A minibinder against a UpxY family transcription antiterminator

The site on this UpxY family transcription antiterminator, from unclassified Bacteroidales, posed a mixed chemical problem. Aromatic rings and a methionine offered nonpolar surface, but they lay among charged side chains and loop backbone that would need polar partners once water was displaced.

Target sequence: MPLQLTDPSPEGLRWYALKVFYNRVVHVKALFEHEGIQTYVPVHTVEQLDTGRLVYVEKQLIPSLMFVRCEQKWLVDFKQRHNEDFMYYADPERKTPGPIRDEEMRSFILVTSAEAGRNVKYFGADAPEYHTGDRVRVIDGIYKGAEGYIKRIKKDRKLIVAVTGVAVVAVSYIHPEFLEKI

Starting binder, 66 residues: MSLMEKFDNFPPDEKLAELHDFFNAENLAELFEILGVDEDDEESEAELIEEGSKRYKAFLEAYAAQ

Computed backbone of the complex, before any changes:
Amino acid sequence: MPLQLTDPSPEGLRWYALKVFYNRVVHVKALFEHEGIQTYVPVHTVEQLDTGRLVYVEKQLIPSLMFVRCEQKWLVDFKQRHNEDFMYYADPERKTPGPIRDEEMRSFILVTSAEAGRNVKYFGADAPEYHTGDRVRVIDGIYKGAEGYIKRIKKDRKLIVAVTGVAVVAVSYIHPEFLEKI
Amino acid sequence: MSLMEKFDNFPPDEKLAELHDFFNAENLAELFEILGVDEDDEESEAELIEEGSKRYKAFLEAYAAQ
């Protein structure tokens, strides 16, 4: 296994998840980007009627959720100045921002960004217990490189991709021949 | 304006949307179950918002005290 898949960045940059208050993700994203911080906001395209015609609009896939890649100490300091704009997902033991494994974040970005999120379902409080499924890697197709679990939900085989403690999504329409058990 | 003052100024439908987000509930029935409010008459939704708001404001008060 390549060591870079499990090692933290030498520069101390890690992904962190944020919960943004009161549907202000666009505002908060701009705050971080003004500081030169890389962000990710999962979105999907939905159909909407506008004056009797069908248009496609971009909506957040998961409400209030965004991700930033930065130094942990910087995020703590920045949050103190913006404590009414967002909070961060904390490490349950340490109360500091909980770093996201790069492997989990890479897989999450791959599946949520592909096809404008149209094959992805977000789970709320009723997320399935997915660790009992087979762990797999996608070796071909638009999700190539993603890792997750295979689980049946309502008779359909789904690829479950999770950011631990933050988000669980299910991806539909995965060809079995594109999957390698790991 | 504080997070609590903003929430108090929201109309009922916006308060309900924030409660769905806070409690991670995908639908109304799930929110009723999480909050322990019976869904059985025309006052049930107002009771749901009242109970949910009480819990959310307690969180905001604790959050502000950190």
């Amino acid at each position: 296994m390549p060591l870079q898949l499990t090692d933290p960045s030498p520069e101390g940059l890690r992904w962190y998840a944020l919960k943004v208050f009161y549907n202000r993700v666009v505002h908060v994203k701009a705050l971080f980007e003004h500081e030169g911080i890389q962000t990710y906001v999962p979105v999907h395209t939905v159909e909407q009627l506008d004056t009797g015609r069908l248009v496609y609009v971009e909506k957040q896939l998961i409400p209030s959720l965004m991700f930033v890649r930065c130094e942990q100490k910087w995020l703590v300091d920045f949050k103190q100045r913006h404590n009414e704009d967002f909070m961060y997902y904390a490490d349950p033991e340490r109360k500091t921002p909980g770093p996201i494994r790069d492997e989990e974040m890479r897989s999450f970005i791959l599946v949520t960004s592909a096809e404008a999120g149209r094959n992805v379902k977000y789970f709320g409080a009723d997320a399935p217990e997915y660790h009992t499924g087979d762990r797999v890697r996608v070796i071909d197709g638009i999700y190539k490189g993603a890792e997750g679990y295979i689980k049946r939900i309502k008779k359909d085989r789904k690829l479950i991709v999770a950011v631990t403690g933050v988000a669980v999504v299910a991806v539909s329409y995965i060809h079995p021949e594109f999957l390698e058990k790991i | 304006m504080s997070l609590m003052e903003k929430f108090d100024n929201f109309p009922p439908d916006e308060k309900l949307a924030e409660l769905h987000d806070f409690f991670n509930a995908e639908n109304l029935a799930e929110l009723f179950e999480i909050l322990g409010v019976d869904e059985d008459d025309e006052e049930s939704e107002a009771e749901l918002i009242e109970e949910g708001s009480k819990r959310y404001k307690a969180f905001l008060e604790a959050y502000a005290a950190q």

Every structure and every effect on binding described here was a computed judgment of a modelled interface, and none was measured.

At the start, binder residues L3, K6, F10, E18 and Y56 gathered around target Y22, while binder F59 and Y63 lay against target M87. Binder D21 paired with target K19, and binder N24 and E26 met the target's K121 to A125 stretch. Each mutant was made from the working design, the best so far, and compared with it.

With K6G on the binder, predicted affinity fell sharply. The lysine in the first helix had packed against target Y22, despite the like charge of target R24 nearby, and the mutant could not be placed with confidence. Glycine has no side chain to cover a ring and tends to loosen helices, and either could have contributed.

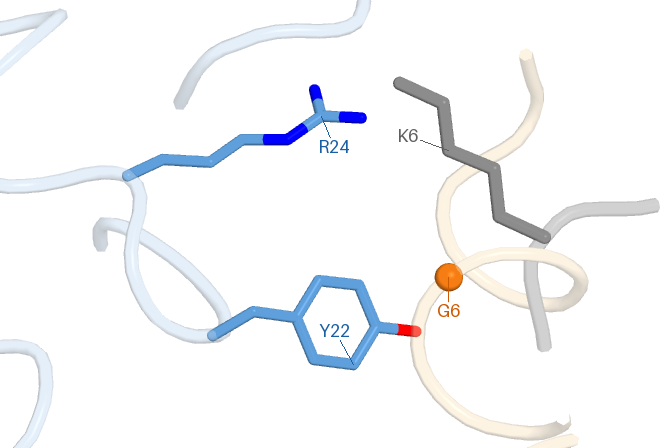
K6G beside target Y22 and R24, with the old side chain in gray, the new residue in orange and the target's residues in blue. These views use one predicted model apiece and draw its polar contacts as dashes; the text follows the consensus of the predictions, so the two can differ.

The Y63F mutant was predicted to lose much of its affinity. From the fourth helix, the tyrosine had rested on target F21, K79, N83 and M87, hydrogen bonding to K79 and to the backbone of N83 and F86. No reliable bound arrangement emerged with phenylalanine. Since the edit removed only the hydroxyl, those polar bonds probably helped fix the ring in place.

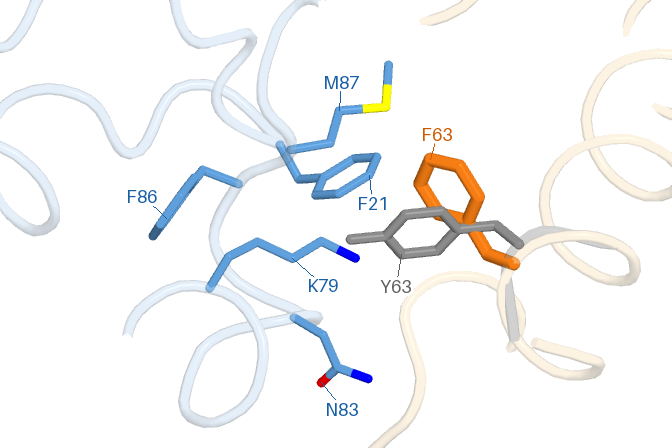
Y63F laid onto the earlier pose, among target F21, K79, N83, F86 and M87.

For F7S, the computed verdict was much worse. This first-helix phenylalanine had only grazed target Y22, yet the serine mutant had no dependable pose. So slight a contact did not explain the loss, though the ring may have supported the binder's own fold.

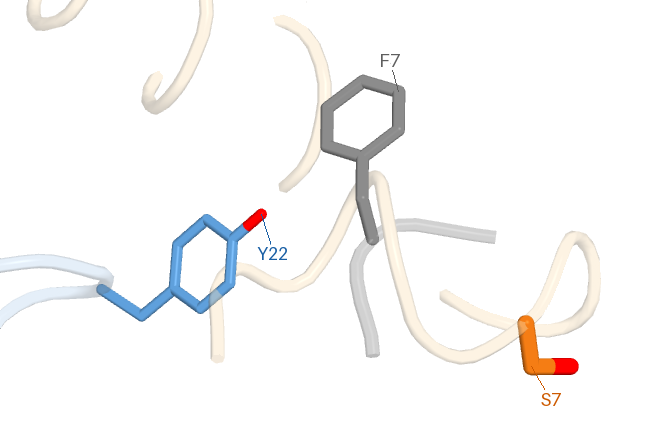
F7S laid onto the earlier pose, near target Y22.

The N24R edit increased predicted affinity. The asparagine, in a binder loop, had hydrogen bonded to target Y122, packed against G124 and made a backbone-to-backbone bond with A125. Arginine kept the bond to Y122 and reached target Y89 and the backbone of V166, while binder E26 lost its packing against target G124. A longer side chain rich in hydrogen bond donors seemed to suit these more distant acceptors. This mutant became the working design.

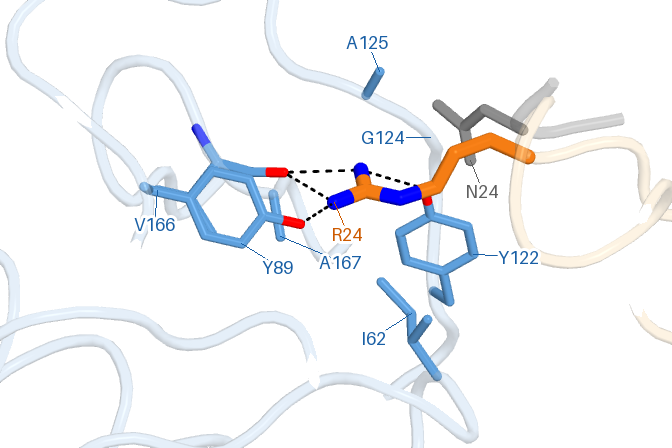
N24R among target I62, Y89, Y122, G124, A125, V166 and A167.

E26A was expected to give up a great deal of affinity. This loop glutamate had formed a salt bridge with target K121 in the starting design, but in the working design it only brushed target Y122. The alanine mutant found no convincing placement. Lost attraction to K121 was a possible cause, although the immediate contacts did not establish it.

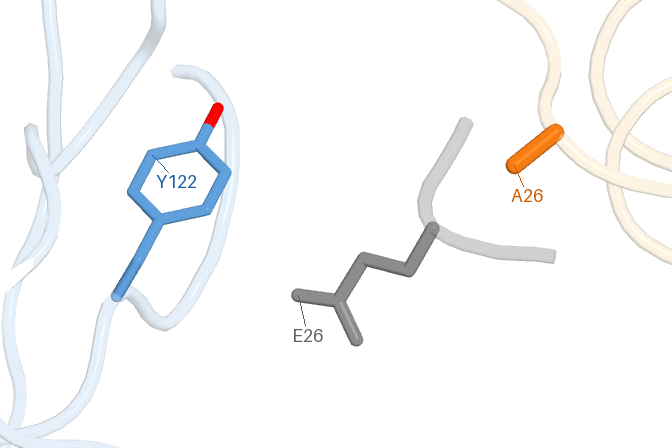
E26A laid onto the earlier pose, near target Y122.

E18L, in short, was far worse in the prediction. In the working design this second-helix glutamate formed a salt bridge with target K19 and packed against target Y22. The leucine mutant's position on the target was uncertain. Leucine could offer nonpolar surface to the ring but nothing to the lysine, which suggested that the charge mattered.

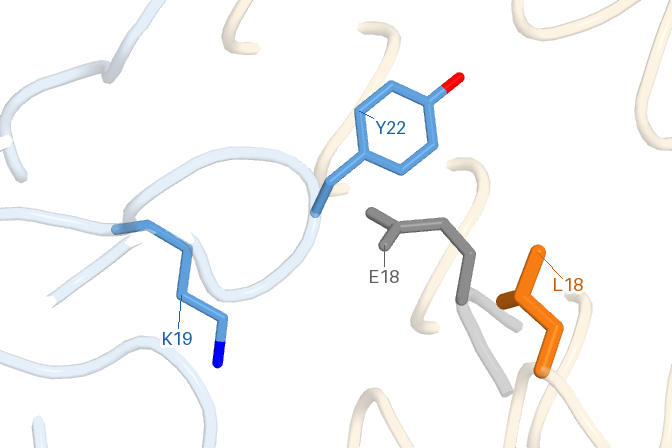
E18L beside target K19 and Y22.

With D21S on the binder, modelled affinity rose. The aspartate, also in the second helix, had made a salt bridge with target K19 and a hydrogen bond to target S64, and serine retained only the latter. Elsewhere, binder F7 settled against target Y22 and binder E18 gained a bond to that residue's backbone, while the hydrogen bonds from binder R24 to target Y122 and from binder Y56 to target Y22 disappeared. The smaller side chain may have let the helix seat better, with E18 still available to pair with the lysine. The working design now carried N24R/D21S.

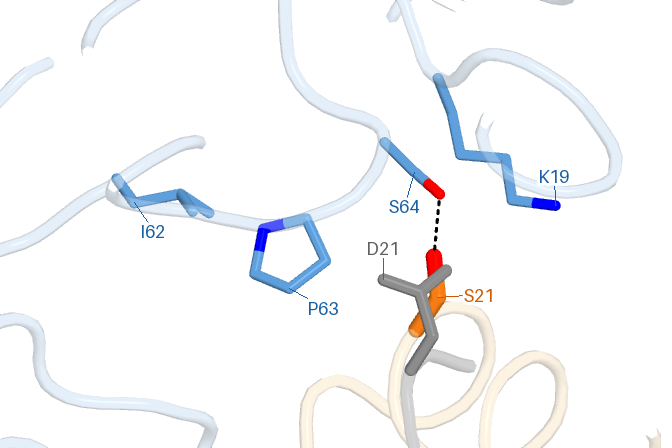
D21S among target K19, I62, P63 and S64.

The L3I mutant was predicted to bind far more weakly. Near the start of the first helix, leucine had fitted against target F21, Y22 and E84, with its backbone hydrogen bonded to Y22. Isoleucine left the pose unresolved. The two are isomers, so shape was the likely cause: branching next to the backbone could have spoiled the fit or disturbed the helix.

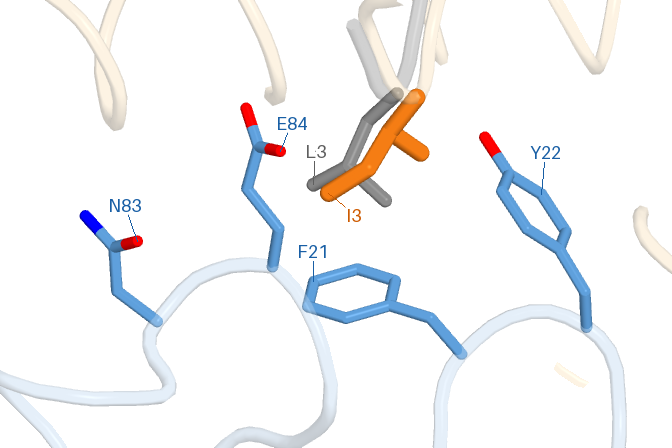
L3I laid onto the earlier pose, among target F21, Y22, N83 and E84.

The computed call on S21N was much worse. Serine had hydrogen bonded to target S64, and although asparagine could do so in principle, no trustworthy complex resulted. Asparagine restored roughly the bulk of the original aspartate without its charge. Together, the three residues suggested a tight spot where a small hydroxyl fitted best and a salt bridge could partly offset extra size.

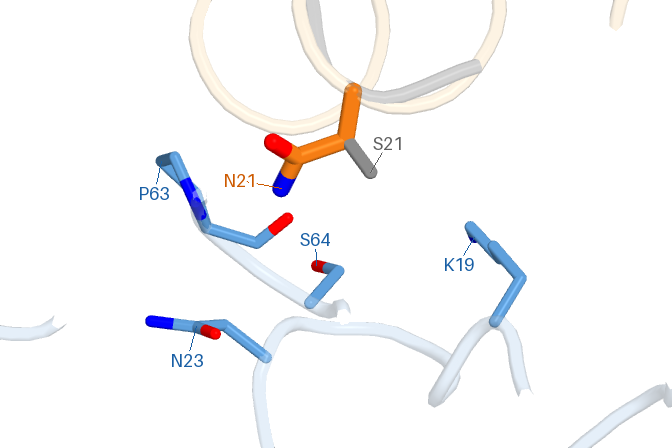
S21N laid onto the earlier pose, among target K19, N23, P63 and S64.

E30Y lowered predicted affinity steeply. The glutamate in the third helix had lain against target D126, an apparently unfavorable meeting of like charges. Tyrosine removed that pairing, yet the mutant could not be docked with any certainty. The contacts offered no clear explanation.

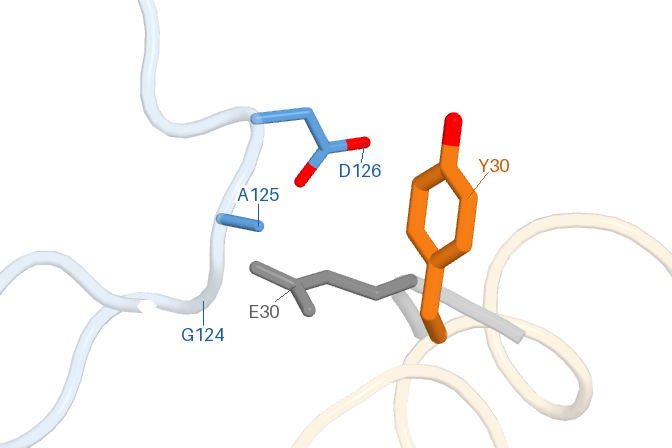
E30Y near target G124, A125 and D126.

F7W was expected to lose affinity by a wide margin. By this stage the phenylalanine packed against target Y22, and tryptophan gave no settled pose. With serine also disfavored earlier, the position appeared to need a nonpolar ring of limited size, large enough to fill the space without crowding it.

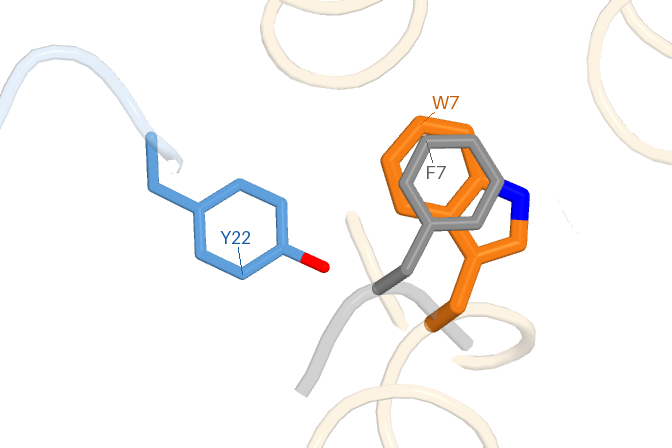
F7W laid onto the earlier pose, near target Y22.

Summed up, F59Y was far worse in the model. Old and new rings alike packed against target M87 from the fourth helix, but binder E18 lost its hydrogen bond to the backbone of target Y22. The added hydroxyl may have been awkward in nonpolar surroundings and shifted the binder, though the contact changes were modest for so large a drop.

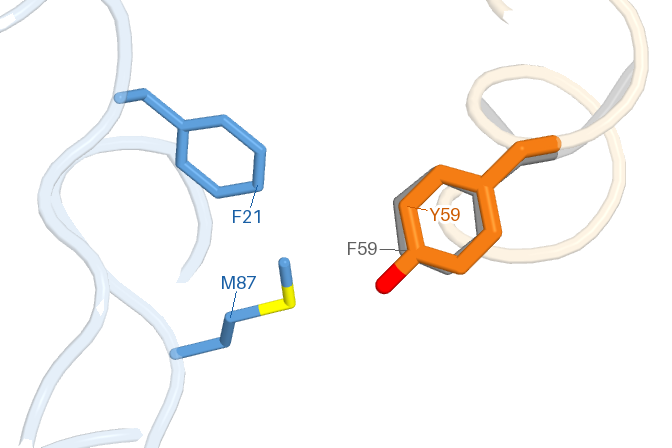
F59Y beside target F21 and M87.

With K6R on the binder, predicted affinity roughly matched that of the working design. Arginine, like lysine, packed against target Y22 and stayed close to the positive target R24, while binder E26 picked up a contact with target F123. Set beside the glycine result, this suggested that either long side chain could cover the ring. The edit was not carried forward.

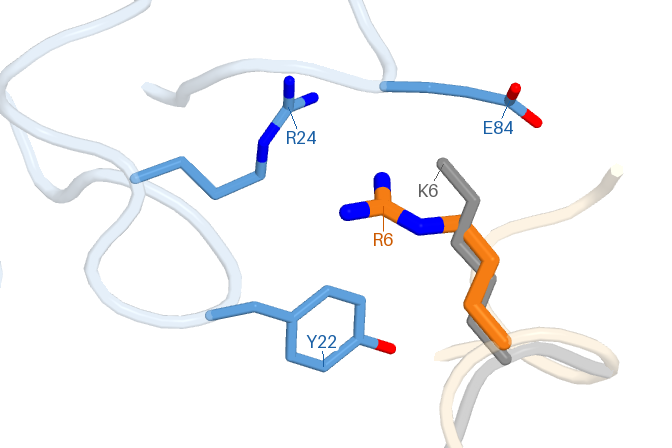
K6R among target Y22, R24 and E84.

The L60Q mutant was predicted to shed much of its affinity. This fourth-helix leucine had made only glancing contact with target F21 and Y22, and glutamine yielded no credible pose. The direct contacts explained little, but a polar amide may have disrupted nonpolar packing just behind the interface.

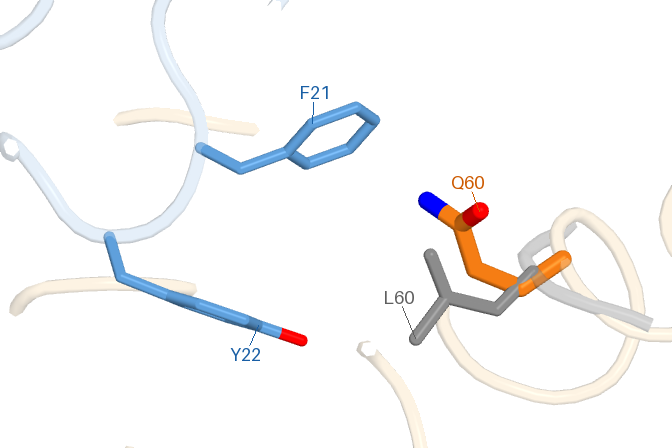
L60Q laid onto the earlier pose, near target F21 and Y22.

For E30K, the prediction was again much worse. Replacing the glutamate next to target D126 with lysine might have turned repulsion into attraction, but the mutant's binding mode remained undefined. Because tyrosine had also fared badly, the glutamate may have served some role within the binder that its target contacts did not reveal.

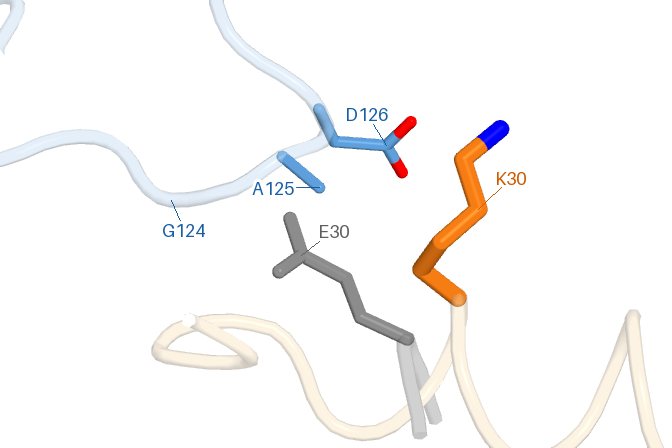
E30K laid onto the earlier pose, near target G124, A125 and D126.

The best design overall was N24R/D21S, which had a confidently modelled interface and was predicted to bind far better than the starting binder.

Final sequence: MSLMEKFDNFPPDEKLAELHSFFRAENLAELFEILGVDEDDEESEAELIEEGSKRYKAFLEAYAAQ

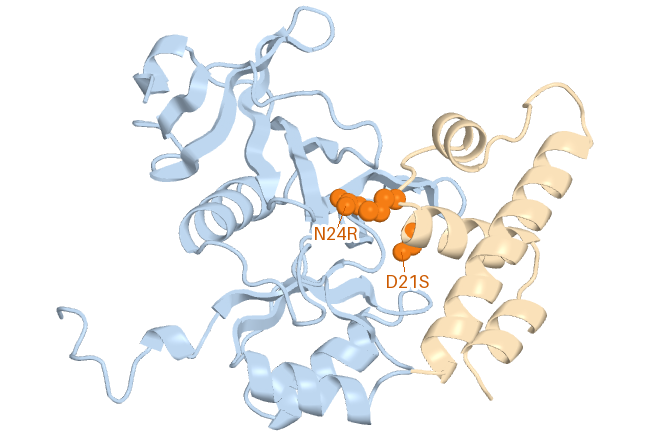
The final complex, with the target in pale blue, the binder in pale orange and the changed side chains, S21 and R24, as orange spheres.

The predictions favored a close-fitting cover for target Y22, made from binder L3, F7, F10, E18, Y56 and a long side chain, lysine or arginine, at position 6. Near target F21 and M87, they favored binder F59 without a hydroxyl, Y63 with its hydroxyl for target K79 and the N83 backbone, and a nonpolar L60 alongside. Among the polar contacts, they preferred glutamates at binder positions 18 and 26, which paired with target K19 and K121 in the final model, a small serine at 21 facing target S64, and an arginine at 24 reaching the target backbone at V166.

The changes to avoid, on these predictions, were altered branching at binder position 3, glycine at 6, a much smaller or larger residue at 7, asparagine at 21, and loss of the acids at 18, 26 or 30. Neither a faint contact nor a nearby like charge reliably marked a residue as safe to replace.